Engineer: The target is the bifunctional adenosylcobalamin biosynthesis protein from Alphaproteobacteria: MTVILVTGGARSGKSRRAEVRARSFAGQPVYIATAEALDAEMDERIARHRARRGNDWIEREVPLDLVEALTETDGAGARLVDCLTLWLSNLLHAERDWPQEVMRLANALPRQQSPVILVTNEVGLGIVPDNALARTFRDAAGLMNQTIAEVANEVEFVVAGLPMKLK

The starting design is a 74-residue minibinder: MSIKELKKMIEEIEKKAEESDNDTEVAAYLFFALFMLLFDYKKFKKKDKKDDEDKEYLKKLIKYYRKKLQMALL

Co-folded model of the target and the binder:
């Protein structure tokens, strides 16, 4: 029903903006984290972010199976997916078919009953060497974001904590 | 790409990430480093067992950059 893509640079305030959007809908929001507790230091950092968000969120760690998690959590509060950039890196690490996984997500999003807010990053616009592998990298990152933006009802770009509506 | 060339490219990317004042640029360099490692690691998995030290080196770097990317984006 409602699909909001929130993008911007790293540390632009886009996660905080996405939290605001998720809380604006009725029901208890669900935070779907694509980050993994890779070691004790990361586990503590994830716990601090959870504490900052507050106790009113249902928390899920979902590094790979986003469509399944969205299906399981549909029908009540908004779902905040944070973030698609890490999701793509997880798919690559797990040697998943990331183009098909992105399409699965894009096809599932319009079918969701409760809102979905997704955070991504504009890493494809960064300064990297211009060679064949760098072009493949930029294509992968860009294609994911374009595919999700196409099915989203709203797209926001966050600069210095301030949202700019693109769609 | 040879393992030596990959190591050199990763070192150059790490230096650029360390020198950057732009958080978006840092995240892009970290993700690109991870992307290169994953792409080339897949090729090296198919080589003979003589490359076991190289495979373990690549696994350690992949783990390192996965963590750094998460830290940069959290």
């Amino acid at each position: 029903m409602t699909v909001i893509l929130v993008t911007g640079g790293a540390r632009s305030g886009k996660s905080r903006r996405a939290e605001v959007r998720a809380r604006s809908f009725a029901g208890q929001p669900v935070y779907i984290a694509t980050a993994e507790a890779l070691d004790a230091e990361m586990d503590e950092r994830i716990a601090r972010h959870r504490a900052r968000r507050g106790n009113d969120w249902i928390e899920r760690e979902v590094p790979l199976d986003l469509v399944e998690a969205l299906t399981e959590t549909d029908g009540a509060g908004a779902r905040l997916v944070d973030c698609l950039t890490l999701w793509l890196s997880n798919l690559l690490h797990a040697e998943r078919d990331w183009p098909q996984e992105v399409m699965r997500l894009a096809n599932a999003l319009p079918r969701q009953q409760s809102p979905v807010i997704l955070v991504t990053n504009e890493v494809g616009l960064g300064i990297v060497p211009d060679n064949a592998l760098a072009r493949t990298f930029r294509d992968a990152a860009g294609l994911m974001n374009q595919t999700i933006a196409e099915v989203a009802n709203e797209v926001e770009f966050v600069v210095a904590g301030l949202p700019m509506k693109l769609k | 790409m040879s393992i030596k060339e990959l190591k050199k490219m990763i070192e150059e990317i790490e230096k650029k990430a360390e020198e950057s004042d732009n958080d978006t640029e840092v995240a892009a360099y970290l993700f690109f480093a991870l992307f290169m490692l994953l792409f080339d690691y897949k090729k090296f998995k198919k080589k003979d067992k003589k490359d076991d030290e190289d495979k373990e080196y690549l696994k350690k770097l992949i783990k390192y950059y996965r963590k750094k990317l998460q830290m940069a984006l959290l």

How does it sit?

Analyst: Binder helix 2 lays F31, F32 and F35 on a hydrophobic target patch around L92, V128 and F137. Helix 3 covers target L86 with L69 and L73, while its R66 and K67 pair with target E36, D39 and E41. All structures and outcomes here come from computation, not measurement.

Engineer: What does E25→K/K45→Y/K67→Y/L73→V do to the binder?

Analyst: Predicted affinity is lower. The tyrosines give up salt bridges to target E95, D39 and E41, and the shorter V73 loses target T85. Binder K46 picks up E95 and Y67 hydrogen-bonds to E41, apparently without compensating.

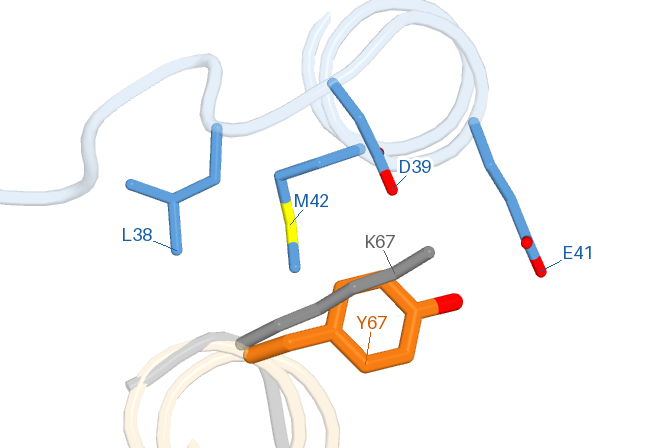
K67→Y near target D39, E41 and M42, with the old side chain gray, the new one orange and target residues blue. In every panel, a dashed line is a polar contact in that particular model; a bond that most other predictions lack is treated as absent in the text.

Engineer: And M9→S/A28→R/L38→M/F39→L?

Analyst: It is about level by the score, so the start remains the working design. R28 hydrogen-bonds to the backbone of target V123 and reaches G126 and V128, while binder Y29 stops packing against target I127.

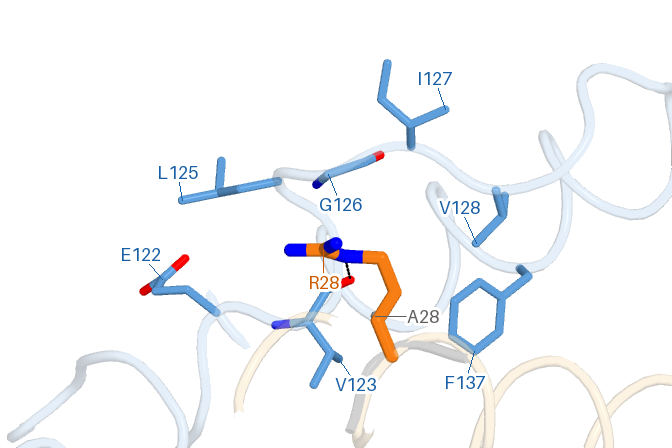
A28→R beside target V123, G126 and V128.

Engineer: What about M9→E/R66→N/M71→Y?

Analyst: That is computed to be very unfavorable, with no reliable placement. Losing R66's salt bridge to target E36, or M71's fit against target M42 and R45, may contribute.

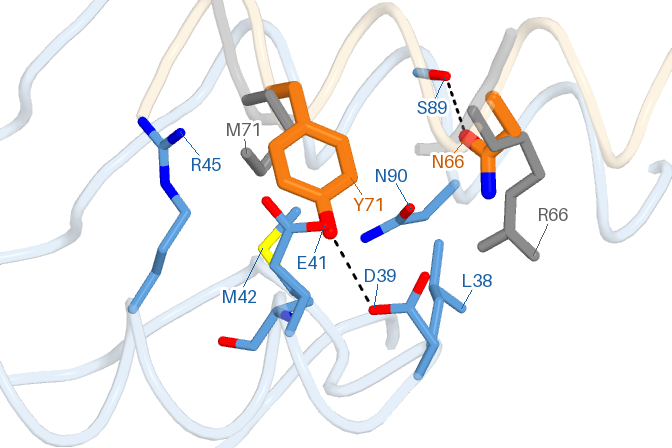
M71→Y and R66→N with target L38, M42 and R45.

Engineer: How does D23→E/M36→K/F39→V/K45→R fare?

Analyst: Predicted affinity is essentially unchanged. E23 gains a salt bridge to target R11, R45 preserves the one to target E95, and V39 only grazes target L133. None is carried forward.

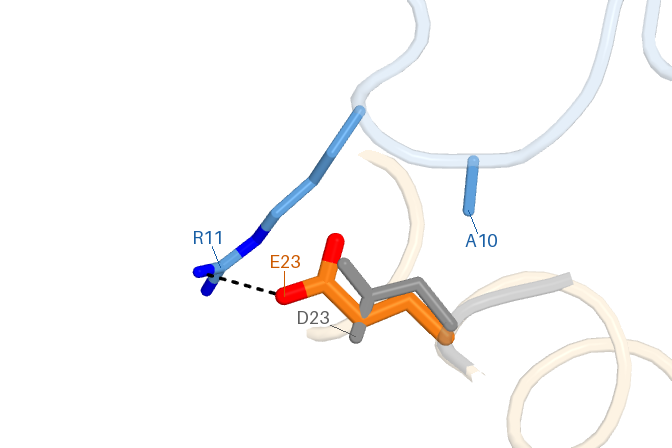
D23→E next to target A10 and R11.

Engineer: And D23→Y/L38→I/F39→Q/L74→M?

Analyst: The modelled interaction gets weaker. M74 spreads onto target M42, R45 and I46, but polar Q39 nearly leaves target L133, and binder F35 loses target T136. Thinner cover of the hydrophobic patch may outweigh the gain.

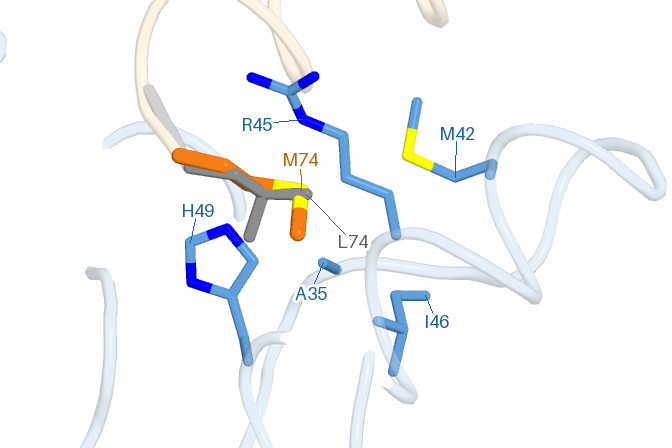
L74→M among target M42, R45, I46 and H49.

Engineer: What comes of E25→Y/K42→L/R66→M?

Analyst: It is far inferior by the score. Y25 and L42 rest against target I127 and E95, but M66 keeps only target H93, losing L38 and the E36 salt bridge. That suggests the arginine matters, though this trial doesn't isolate it.

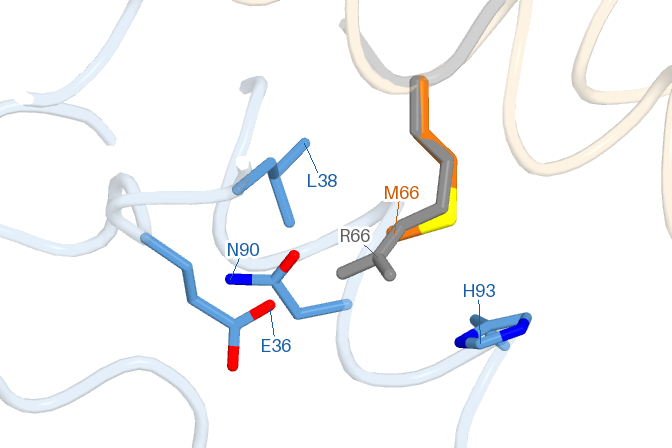
R66→M with target E36, L38 and H93.

Engineer: What about E25→F/M36→F/R66→Y/L74→W?

Analyst: Predicted affinity is much lower, and no dependable complex emerges. The salt bridge to target E36 is again impossible, and the added rings may be hard to accommodate.

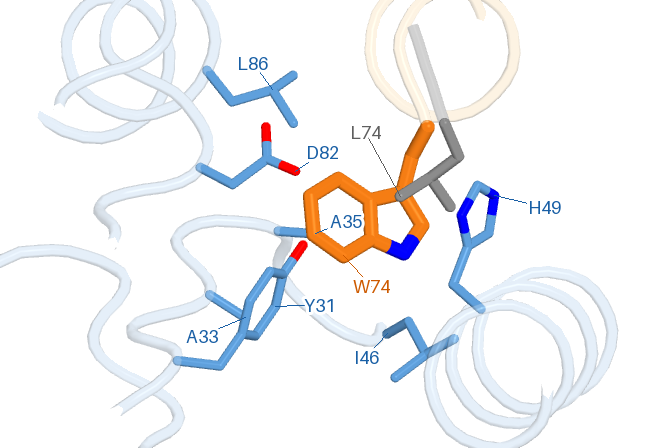
L74→W near target I46, H49 and L86.

Engineer: And A28→T/D40→Q/K45→R/M71→E?

Analyst: This is computed to be favorable and becomes the working design. T28 trades packing against target V123 for a hydrogen bond to the G124 backbone, a plausible benefit of its hydroxyl. Q40 brushes target L133, and binder R45 still pairs with target E95. E71 stays against target M42 and R45 but sits near the like-charged E41, so not every mutation necessarily helps.

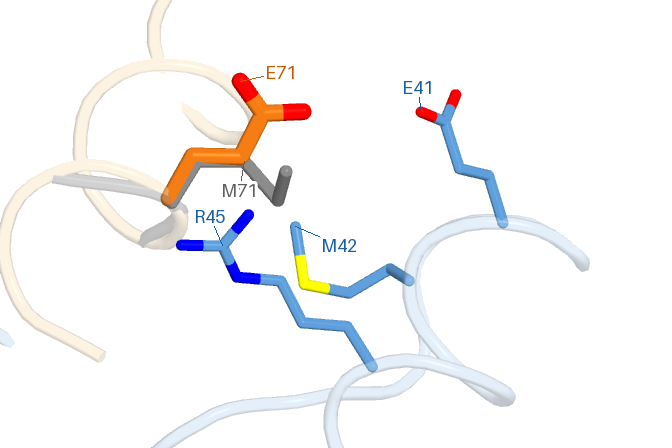
M71→E beside target E41, M42 and R45.

Engineer: From there, what does F32→Y/F35→L/R45→I do?

Analyst: The modelled interaction gets much weaker. Y32 exchanges target P129 and A134 for R138, L35 loses target L133 and T136, and I45 cannot pair with target E95. Binder F31 also slips off target L88, S89 and L92, suggesting that the phenylalanines fit as a group.

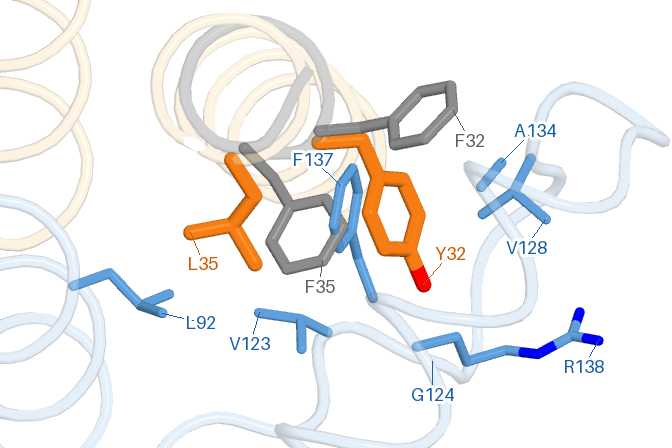
F32→Y and F35→L with target L92, V128 and F137.

Engineer: How about A27→S/I62→Y/E71→K?

Analyst: By the score it is far inferior, with no trustworthy pose. Lysine should suit nearby target E41, although target R45 could repel it. Binder A27 and I62 hardly meet the target, so contacts leave the cause unclear.

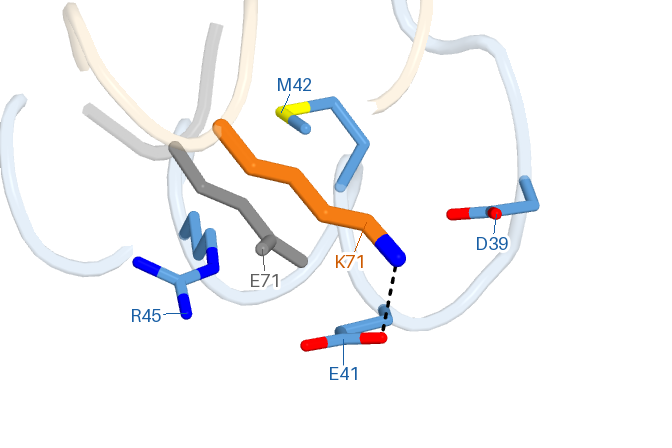
E71→K near target E41 and R45.

Engineer: And D23→Y/K63→F/L74→M?

Analyst: It is computed to be about neutral and isn't kept. F63 makes new contact with target L38 and D39, M74 reaches target R45 and I46, and Y23 keeps the same partners. Since D23→Y and L74→M are tolerated here, L38→I/F39→Q may explain their earlier trial, though the backgrounds differ.

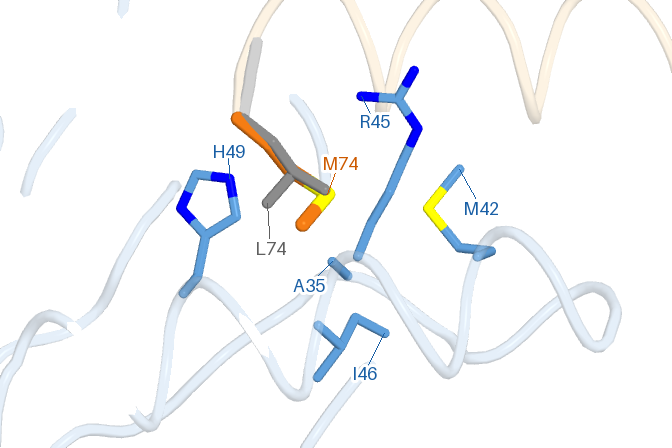
L74→M beside target R45, I46 and H49.

Engineer: What happens with T24→D/I62→K/E71→V/L73→N?

Analyst: Predicted affinity is far lower, and the binder's position is uncertain. In the working design, T24 hydrogen-bonds to the backbone of target A10 and L73 covers target T85 and L86. More polar replacements may suit neither spot.

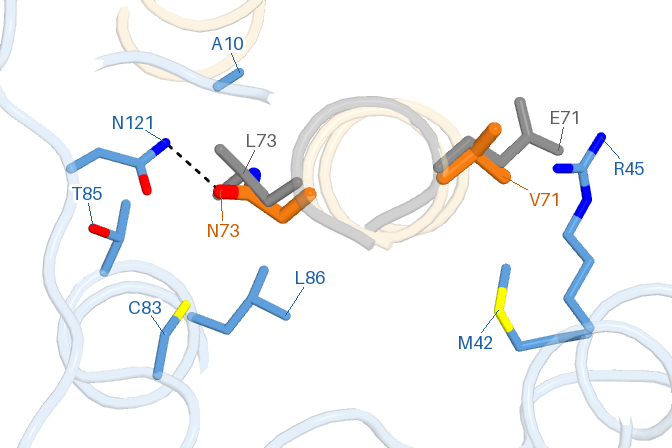
L73→N and E71→V with target R45, T85 and L86.

Engineer: And F32→Y/M36→L/A72→K/L73→Q?

Analyst: That set is computed to be strongly unfavorable, without a credible pose. It adds polar groups where F32 meets target F137 and L73 meets target L86, and burying them is probably costly.

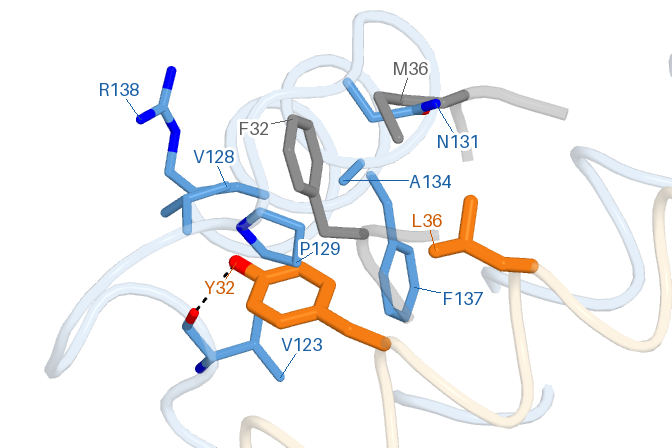
F32→Y and M36→L near target V128, A134 and F137.

Engineer: What about D23→W/T24→Y/F31→W/R45→N?

Analyst: The modelled interaction gets far weaker. Y24 hydrogen-bonds to the target backbone at V123 and G124 instead of A10, the bulkier W31 loses target L92, and N45 forfeits the salt bridge to target E95. The new bonds apparently cannot cover those losses.

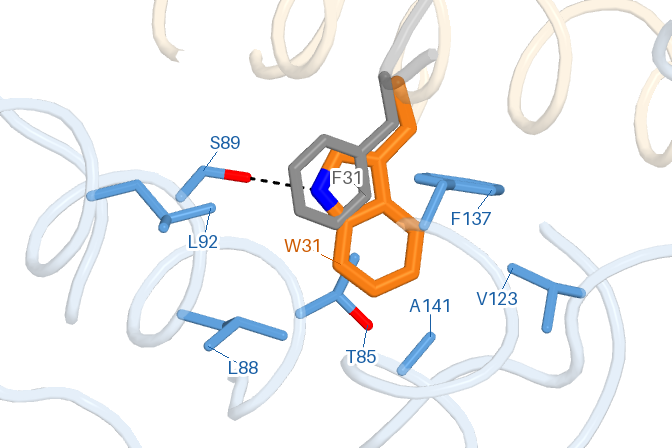
F31→W among target L88, L92 and F137.

Engineer: How does F35→E/K67→P/L73→D turn out?

Analyst: It is greatly inferior by the score, and no reliable arrangement appears. Acids replace side chains lying on target L92, F137 and L86, while proline removes the salt bridges to target D39 and E41 and may distort helix 3.

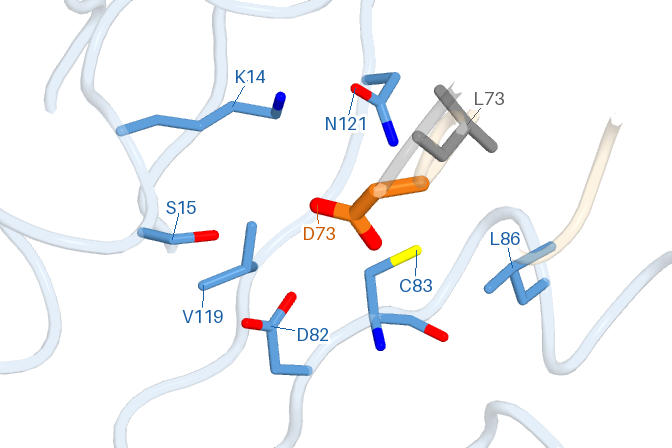
L73→D, laid onto the working design's pose, near target K14, D82 and L86.

Engineer: And D48→G/K63→F/A72→L?

Analyst: Predicted affinity is higher, making this the working design. F63 settles against target L38 and D39, where lysine has no lasting contact, and L72 fills in against target A10. G48 makes no steady contact. Binder R66 gains a hydrogen bond to target H93 and L74 reaches target I46, though Y29 loses its packing on target I127. K63→F also appears in a neutral trial, so it cannot take sole credit.

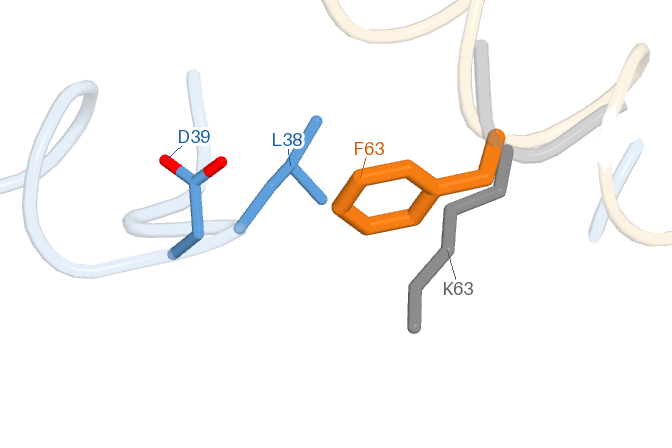
K63→F beside target L38 and D39.

Engineer: What does Y29→N/F31→I/I62→L/K67→Q do to that?

Analyst: It is computed to be highly unfavorable, leaving no convincing pose. Likely losses include Y29's hydrogen bond to the backbone of target I127, F31's broad hydrophobic contact and K67's salt bridges.

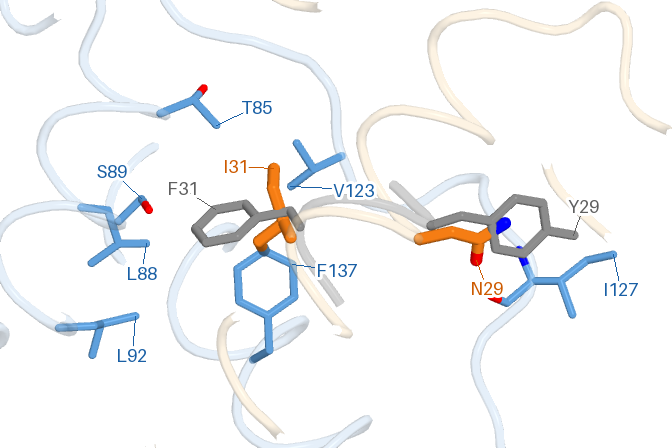
F31→I and Y29→N with target L92, I127 and F137.

Engineer: Which design is best overall?

Analyst: The one carrying A28→T/D40→Q/K45→R/D48→G/K63→F/M71→E/A72→L, which is superior to the start by the score and has a confidently predicted interface: MSIKELKKMIEEIEKKAEESDNDTEVATYLFFALFMLLFQYKKFRKKGKKDDEDKEYLKKLIFYYRKKLQELLL

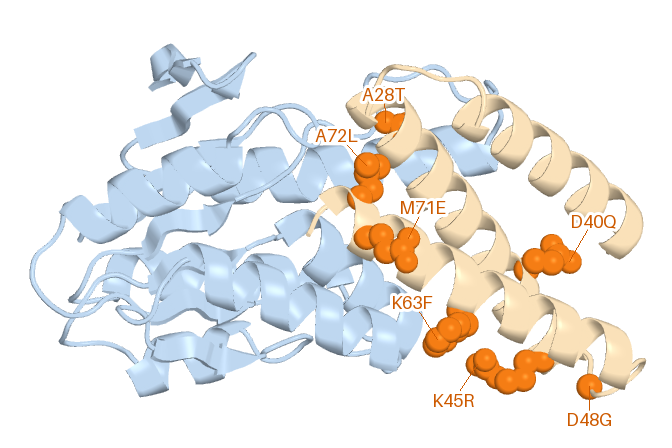
The final complex, with the target pale blue, the binder pale orange and side chains that differ from the start as orange spheres.

Engineer: So what does this target want from a binder?

Analyst: The predictions favor phenylalanines at binder positions 31, 32 and 35 over the patch around target L92 and F137, and leucines at 69 and 73 over target L86. Around that core they favor positive side chains: binder R66 for target E36, K67 for target D39 and E41, and arginine or lysine at 45 for target E95. Binder T24, T28, Y29 and Q70 supply hydrogen bonds to the target backbone, while F63 and L72 extend the nonpolar contact.

Because the mutations come in groups, each preference is an inference. Still, the predictions argue against resizing the core rings, making binder positions 32, 35 or 73 polar, or giving up the positive charges that face the target's acids.